Target, a ParB N-terminal domain-containing protein from an Alphaproteobacteria bacterium: MVMEAEDFKIDDIYVPVKLKKSFEEANVEKFTDLLMADEQLAPVLIRKDPKKGFVLVKGVHRLEACREVGDVTIKGFLVQARLL

Starting nanobody (VHH), numbered sequentially along the chain: DVQLVESGGGLVQPGGSLRLSCAASGRAISDYAMGWFRQAPGKAREFVVAITIRGRTYDAVSLEGRFTISRDNAKNTVYLQINSLRPEDTAVYYCASRQRPSGESVLTPEGFDYWGQGTLVTVSS

Here is the predicted structure of the unmutated complex.
Amino acid sequence: MVMEAEDFKIDDIYVPVKLKKSFEEANVEKFTDLLMADEQLAPVLIRKDPKKGFVLVKGVHRLEACREVGDVTIKGFLVQARLL
Amino acid sequence: DVQLVESGGGLVQPGGSLRLSCAASGRAISDYAMGWFRQAPGKAREFVVAITIRGRTYDAVSLEGRFTISRDNAKNTVYLQINSLRPEDTAVYYCASRQRPSGESVLTPEGFDYWGQGTLVTVSS
Repeated sequence: MVMEAEDFKIDDIYVPVKLKKSFEEANVEKFTDLLMADEQLAPVLIRKDPKKGFVLVKGVHRLEACREVGDVTIKGFLVQARLL
Repeated sequence: DVQLVESGGGLVQPGGSLRLSCAASGRAISDYAMGWFRQAPGKAREFVVAITIRGRTYDAVSLEGRFTISRDNAKNTVYLQINSLRPEDTAVYYCASRQRPSGESVLTPEGFDYWGQGTLVTVSS
């Protein structure tokens, strides 16, 4: 079984408070430097929630780095909630 | 959409300095990564500098740090400071903004969506 990364609109992704608490600016800068060196980033993990829509499971620093360089979408794997 | 208008180009002597401006309208530049590119006659448009949404800057290594980008979000304007001008810096300079899907290079013209008309910088010998 091969998971396929999909494009998700960054503005459609809800970022849970738990991930915001673990946010570190230096980690965003690391990924931003990689993007500016034309490196690919690993896709983020996203789940679908009945009320919130798409919810970030993992990759808050990658999400913010993509936003920082002006991307409007990000590559992500859609995962099941119980895998959290 | 954002509209971009460059200004400040002109004739300068080698070793001089010049500050270019890029006035934006239609949308706030605080939401965009912005860049400067240049194109000499007969050459491809090339990357000069970029600034991220939070203000981190990146420049072409070949330009030896002589080019500095900055932004003033209150004036909706991006600047390019060019120091130690050389005759090979003669080119049309373009301001650009980026709203591309992920995976598009941020160092090439193809990675930018909106462009100004350009402003000519001529460095006379």

All structures and outcomes are computed rather than measured, so every statement about binding is a prediction.

## Candidate 1: I53N

With I53N, the predicted affinity of the binder for the target falls. In the starting design, Ile53 of CDR2 rests against target Glu68, and their backbones share a hydrogen bond. The Asn53 variant cannot be placed reliably, so the loss of nonpolar packing is only a possible cause. The starting design remains the template, the best design so far, on which the next swap is made.

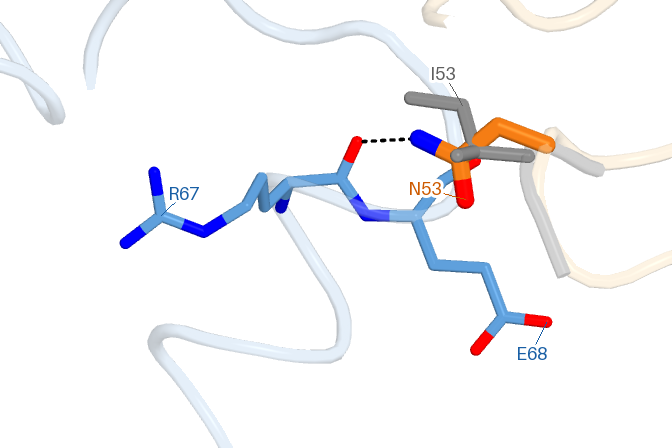
I53N near target Arg67 and Glu68, with the old side chain in gray, the new one in orange and target residues in blue. Each close-up shows one of several predicted models, with close polar atoms joined by dashes; a bond that most other predictions lack is treated as absent in the text.

## Candidate 2: T52K

Per the model, binding after T52K moves downward relative to the template. Thr52 of CDR2 lies against target Glu68 and hydrogen-bonds to it. Lysine could in principle pair with that glutamate, but no dependable complex emerges, perhaps because the long side chain fits poorly. Thr52 stays.

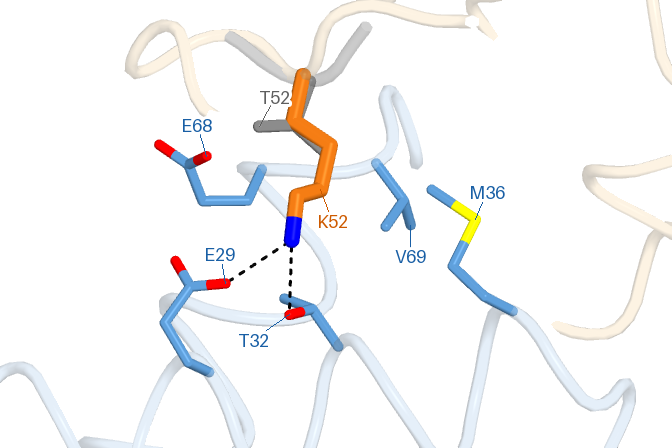
T52K with target Glu29, Thr32, Met36, Glu68 and Val69.

## Candidate 3: A33L

The A33L variant is set against the template, and its computed binding is far superior. In CDR1, Ala33 reaches only target Val69, whereas Leu33 reaches both Val69 and Met36, probably filling out a hydrophobic patch. Binder Val106 also gains a backbone hydrogen bond to target Asp38, and the bond from binder Ile53 to target Glu68 rearranges. A33L enters the template.

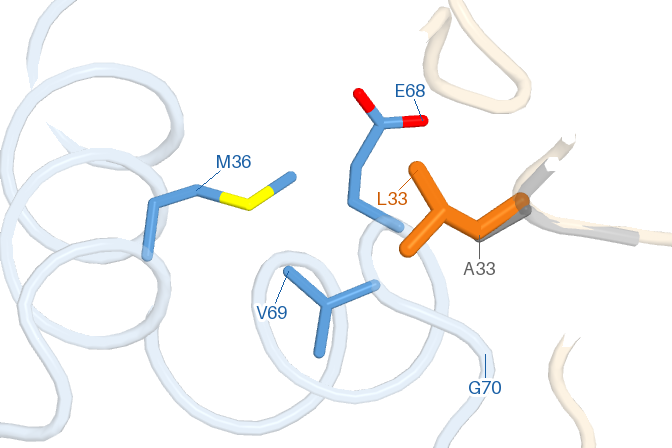
A33L with target Met36, Glu68, Val69 and Gly70.

## Candidate 4: G103D

The G103D variant is expected to bind more weakly than the template. Gly103 of CDR3 only grazes target Asp71, and Asp103 only grazes target Lys75. Backbone hydrogen bonds from binder Ile53 and Ser102 to target Glu68 and Thr73, respectively, disappear. Glycine, which is kept, may permit a loop shape that aspartate disturbs.

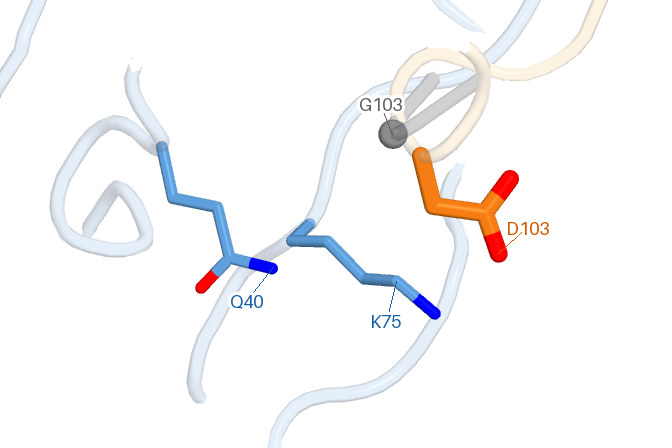
G103D with target Gln40 and Lys75.

## Candidate 5: S102D

The modelled grip of the S102D variant on the target loosens sharply. Ser102 of CDR3 sits against target Asp71 and forms a backbone hydrogen bond with target Thr73, while Asp102 merely brushes Thr73. Repulsion from Asp71 is a plausible cause. Farther away, binder Val106 loses contact with target Val69, and the swap is dropped.

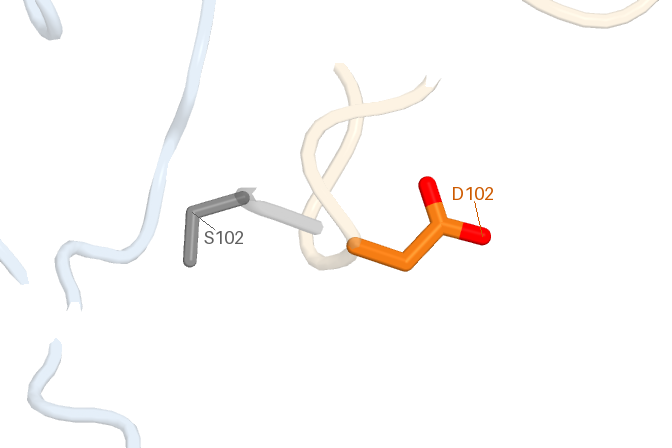
S102D, with the old binder overlaid on the new pose and no target residue near enough to draw.

## Candidate 6: R56H

With R56H, predicted affinity stays about where it was. Arg56 of CDR2 forms salt bridges with target Glu29 and Asp33, whereas His56 makes no lasting contact. These bridges apparently add little, as is common for ion pairs exposed to water. The template keeps Arg56.

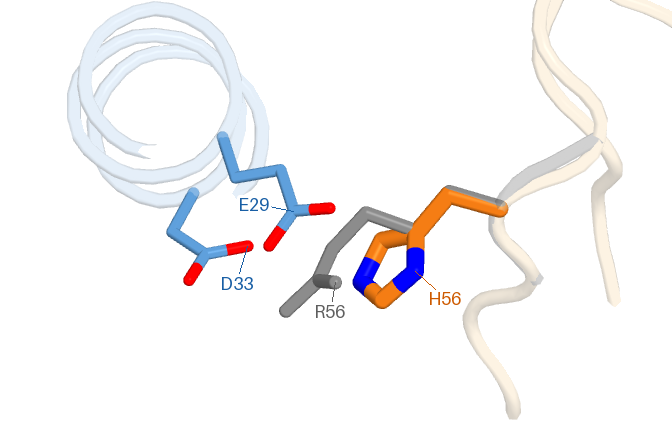
R56H with target Glu29 and Asp33.

## Candidate 7: R54Y

Per the model, binding after R54Y moves upward relative to the template. Arg54 of CDR2 forms salt bridges with target Glu25 and Glu64 and touches Phe23 and Glu68. Tyr54 instead hydrogen-bonds to Glu64 and lies against Glu64 and Glu68.

Binder Ile53 regains its backbone-to-backbone bond with target Glu68, and binder Arg56 shifts a salt bridge from target Asp33 to Glu68. A better seating of CDR2 may thus outweigh both the lost charge and a lost contact between binder Val106 and target Val69. R54Y joins A33L in the template.

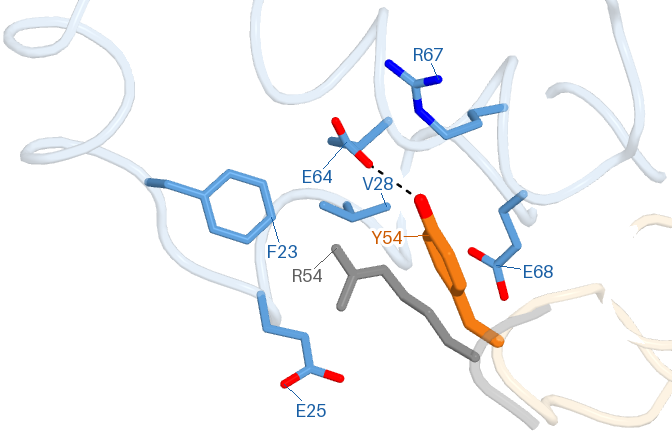
R54Y with target Phe23, Glu25, Val28, Glu64, Arg67 and Glu68.

## Candidate 8: L33V

Set against the template, the L33V variant proves inferior in computed binding. Binder Val33 still touches target Val69 but no longer reaches target Met36. This supports the idea that the position needs length as well as hydrophobicity, and Leu33 is retained.

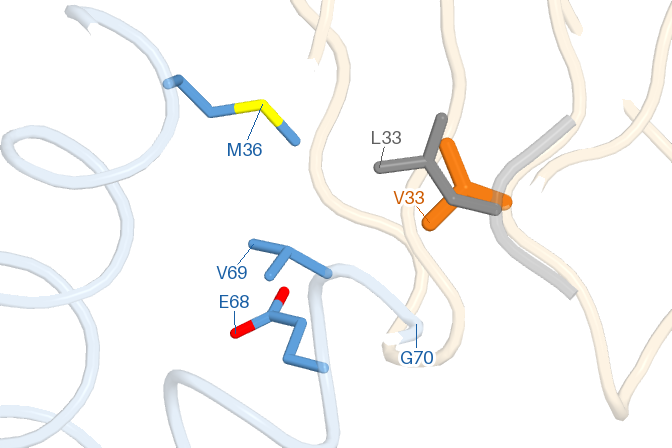
L33V with target Met36, Glu68, Val69 and Gly70.

## Candidate 9: S105V

The S105V variant is predicted to bind on par with the template. Ser105 of CDR3 hydrogen-bonds to target Asp38, whereas Val105 simply leans on it, and binder Val106 loses its backbone bond to the same residue. The new packing may offset the lost bonds, or those bonds may be worth little. Ser105 stays.

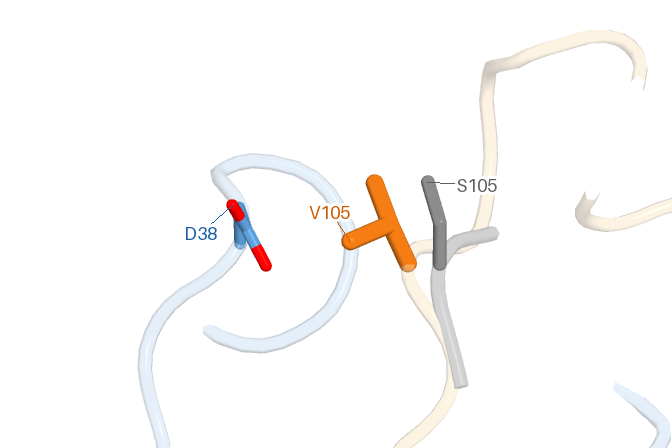
S105V with target Asp38.

## Candidate 10: V106I

The predicted grip of the V106I variant on the target tightens. In the template, Val106 of CDR3 touches target Met36 and makes a backbone hydrogen bond to Asp38. Ile106 keeps both and extends to target Leu35 and Val69, so its extra carbon probably covers more of the patch that binder Leu33 also meets. Binder Pro101 and Ser102 settle against target Val72 and Asp71, respectively. The template now carries A33L/R54Y/V106I.

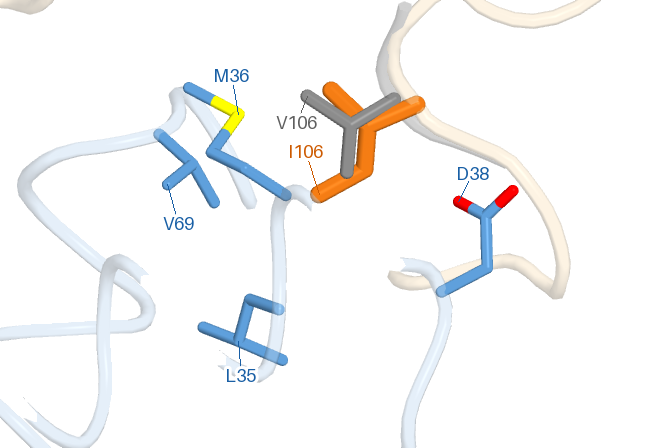
V106I with target Leu35, Met36, Asp38 and Val69.

## Candidate 11: Y54D

With Y54D, the computed affinity falls. Binder Asp54 still touches target Glu68 and makes a backbone hydrogen bond to it, but lacks the tyrosine's bond to target Glu64. It also brings a negative charge close to target Glu25 and Glu68, making repulsion a likely explanation. Tyr54 is kept.

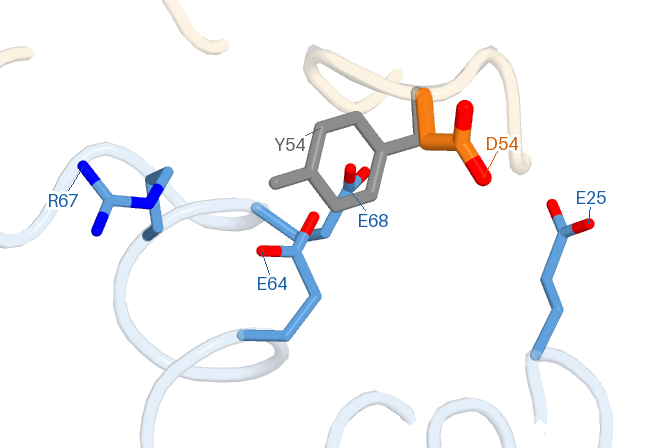
Y54D with target Glu25, Glu64, Arg67 and Glu68.

## Candidate 12: T52Y

After T52Y, modelled binding moves downward from that of the template. Binder Tyr52 spreads across target Thr32, Met36, Glu68 and Val69, but gives up the threonine's hydrogen bond to Glu68. Binder Tyr54 also loses its bond to target Glu64, and binder Tyr58 its contact with target Thr32. The ring seems to gain surface at its neighbors' expense, and Thr52 remains.

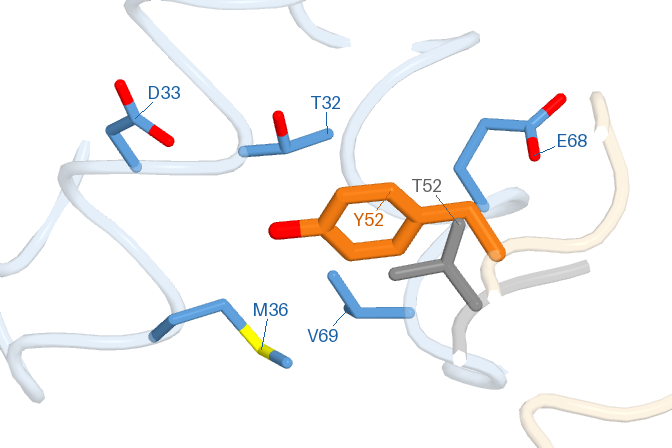
T52Y with target Thr32, Asp33, Met36, Glu68 and Val69.

## Candidate 13: L107Y

The L107Y variant is compared with the template, and its predicted binding is far inferior. Like Leu107 of CDR3, Tyr107 contacts target Met36, and it adds a hydrogen bond to that residue's backbone. However, binder Pro101 parts from target Val72, and binder Ile106 from target Leu35. The ring may displace the loop, though the contacts do not fully explain so large a drop. Leu107 stays.

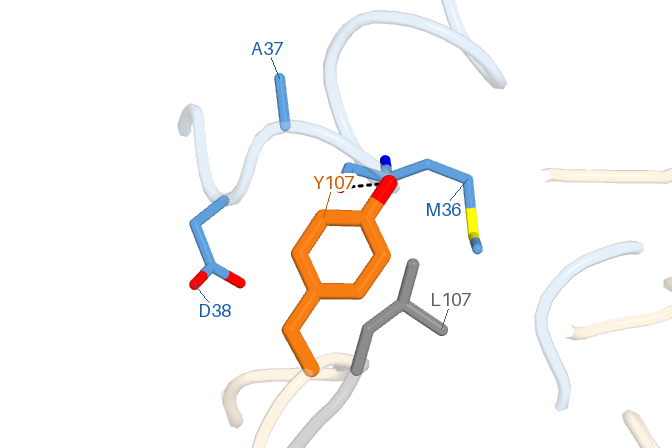
L107Y with target Met36, Ala37 and Asp38.

## Candidate 14: T52R

The T52R variant is expected to show much weaker binding than the template. No trustworthy arrangement of the complex is found, so the new contacts are unknown. Together with lysine and tyrosine, arginine suggests that large side chains cannot replace the compact hydrogen-bonding fit of binder Thr52 against target Glu68. The swap is not adopted.

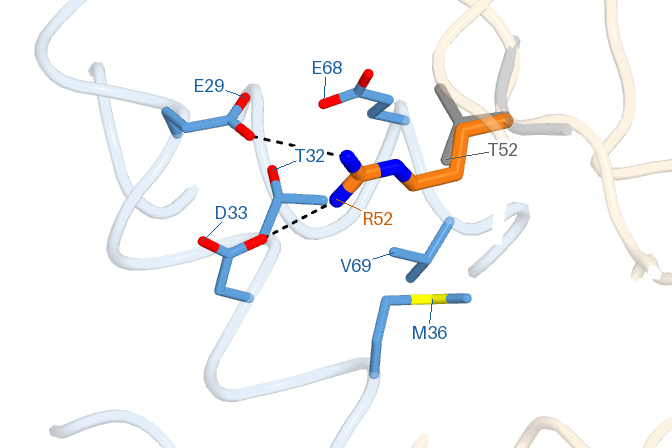
T52R with target Glu29, Thr32, Asp33, Met36, Glu68 and Val69.

## Candidate 15: S102L

The computed grip of the S102L variant loosens. Binder Ser102 touches target Asp71 and bonds to target Thr73 through both backbone and side chain, whereas Leu102 holds no stable contact. The backbone pairing of binder Arg100 with target Val72 also breaks, suggesting that a bulky nonpolar residue unseats this stretch of CDR3. Ser102 is retained.

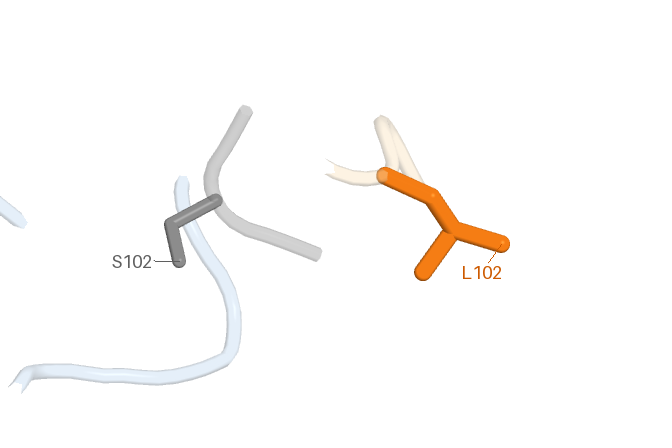
S102L, with the old binder overlaid on the new pose and no target residue near enough to draw.

## Candidate 16: S102T

With S102T, predicted affinity is essentially unchanged. Binder Thr102 keeps the backbone bond to target Thr73, hydrogen-bonds to target Asp71, and touches both along with target Lys75. A small hydroxyl-bearing residue appears to do the serine's job, with no evident benefit from the added packing. The template is unaltered.

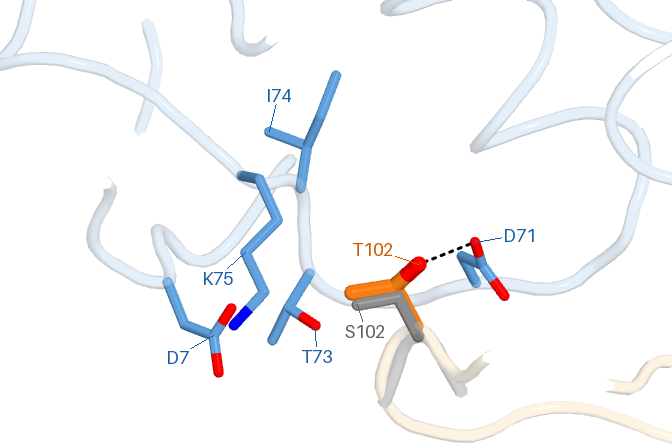
S102T with target Asp7, Asp71, Thr73, Ile74 and Lys75.

## Candidate 17: S102N

Per the model, binding after S102N moves neither clearly up nor down. Binder Asn102 lacks the serine's backbone bond but stays against target Asp71 and hydrogen-bonds to target Asp7 and Thr73. Since the similarly sized aspartate fares far worse, albeit on an earlier template, negative charge is probably what this site rejects in that swap. Ser102 stays.

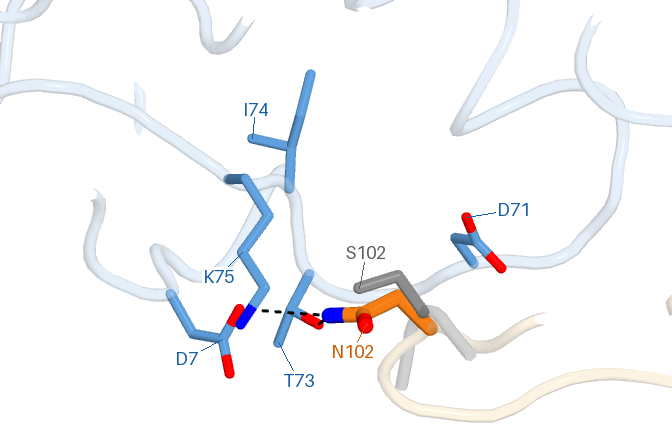
S102N with target Asp7, Asp71, Thr73, Ile74 and Lys75.

## Final design and target preferences

The best design is A33L/R54Y/V106I, which has a confidently modelled interface and is predicted to bind far better than the starting nanobody.

Final sequence: DVQLVESGGGLVQPGGSLRLSCAASGRAISDYLMGWFRQAPGKAREFVVAITIYGRTYDAVSLEGRFTISRDNAKNTVYLQINSLRPEDTAVYYCASRQRPSGESILTPEGFDYWGQGTLVTVSS

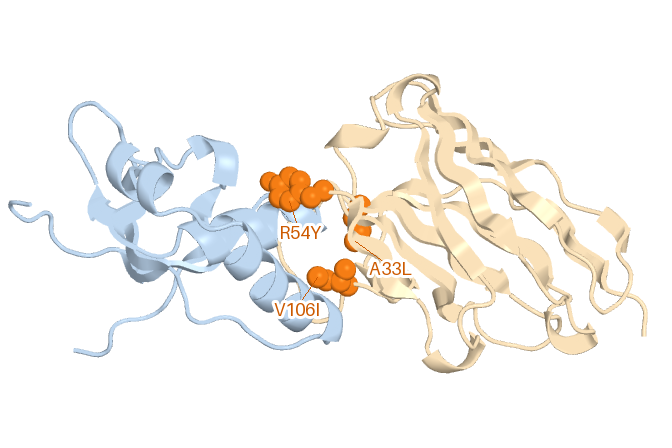
The whole final complex, with the target in pale blue, the binder in pale orange and side chains that differ from the start as orange spheres.

The predictions favor aliphatic side chains over the target's hydrophobic patch of Leu35, Met36 and Val69. Binder Leu33 gives the largest gain, Ile106 adds to it, and Leu107 also covers Met36. Shorter residues at binder positions 33 and 106, and tyrosine at 107, are disfavored.

Against target Glu64 and Glu68, they favor a CDR2 with compact, hydrogen-bonding Thr52, nonpolar Ile53 and aromatic, hydrogen-bonding Tyr54. Large residues at 52, asparagine at 53 and aspartate at 54 are best avoided. Although this surface is acidic, positive charge is not automatically rewarded: tyrosine surpasses arginine at 54, and histidine matches it at 56.

Along target Gly70 to Thr73, they favor a small, neutral, polar residue at binder position 102 (serine, threonine or asparagine) followed by glycine, and disfavor aspartate at either place or leucine at 102. Binder position 105 accepts serine or valine. Binder Tyr58 and Arg98 through Pro101 also form part of the modelled interface, but their side-chain preferences remain untested.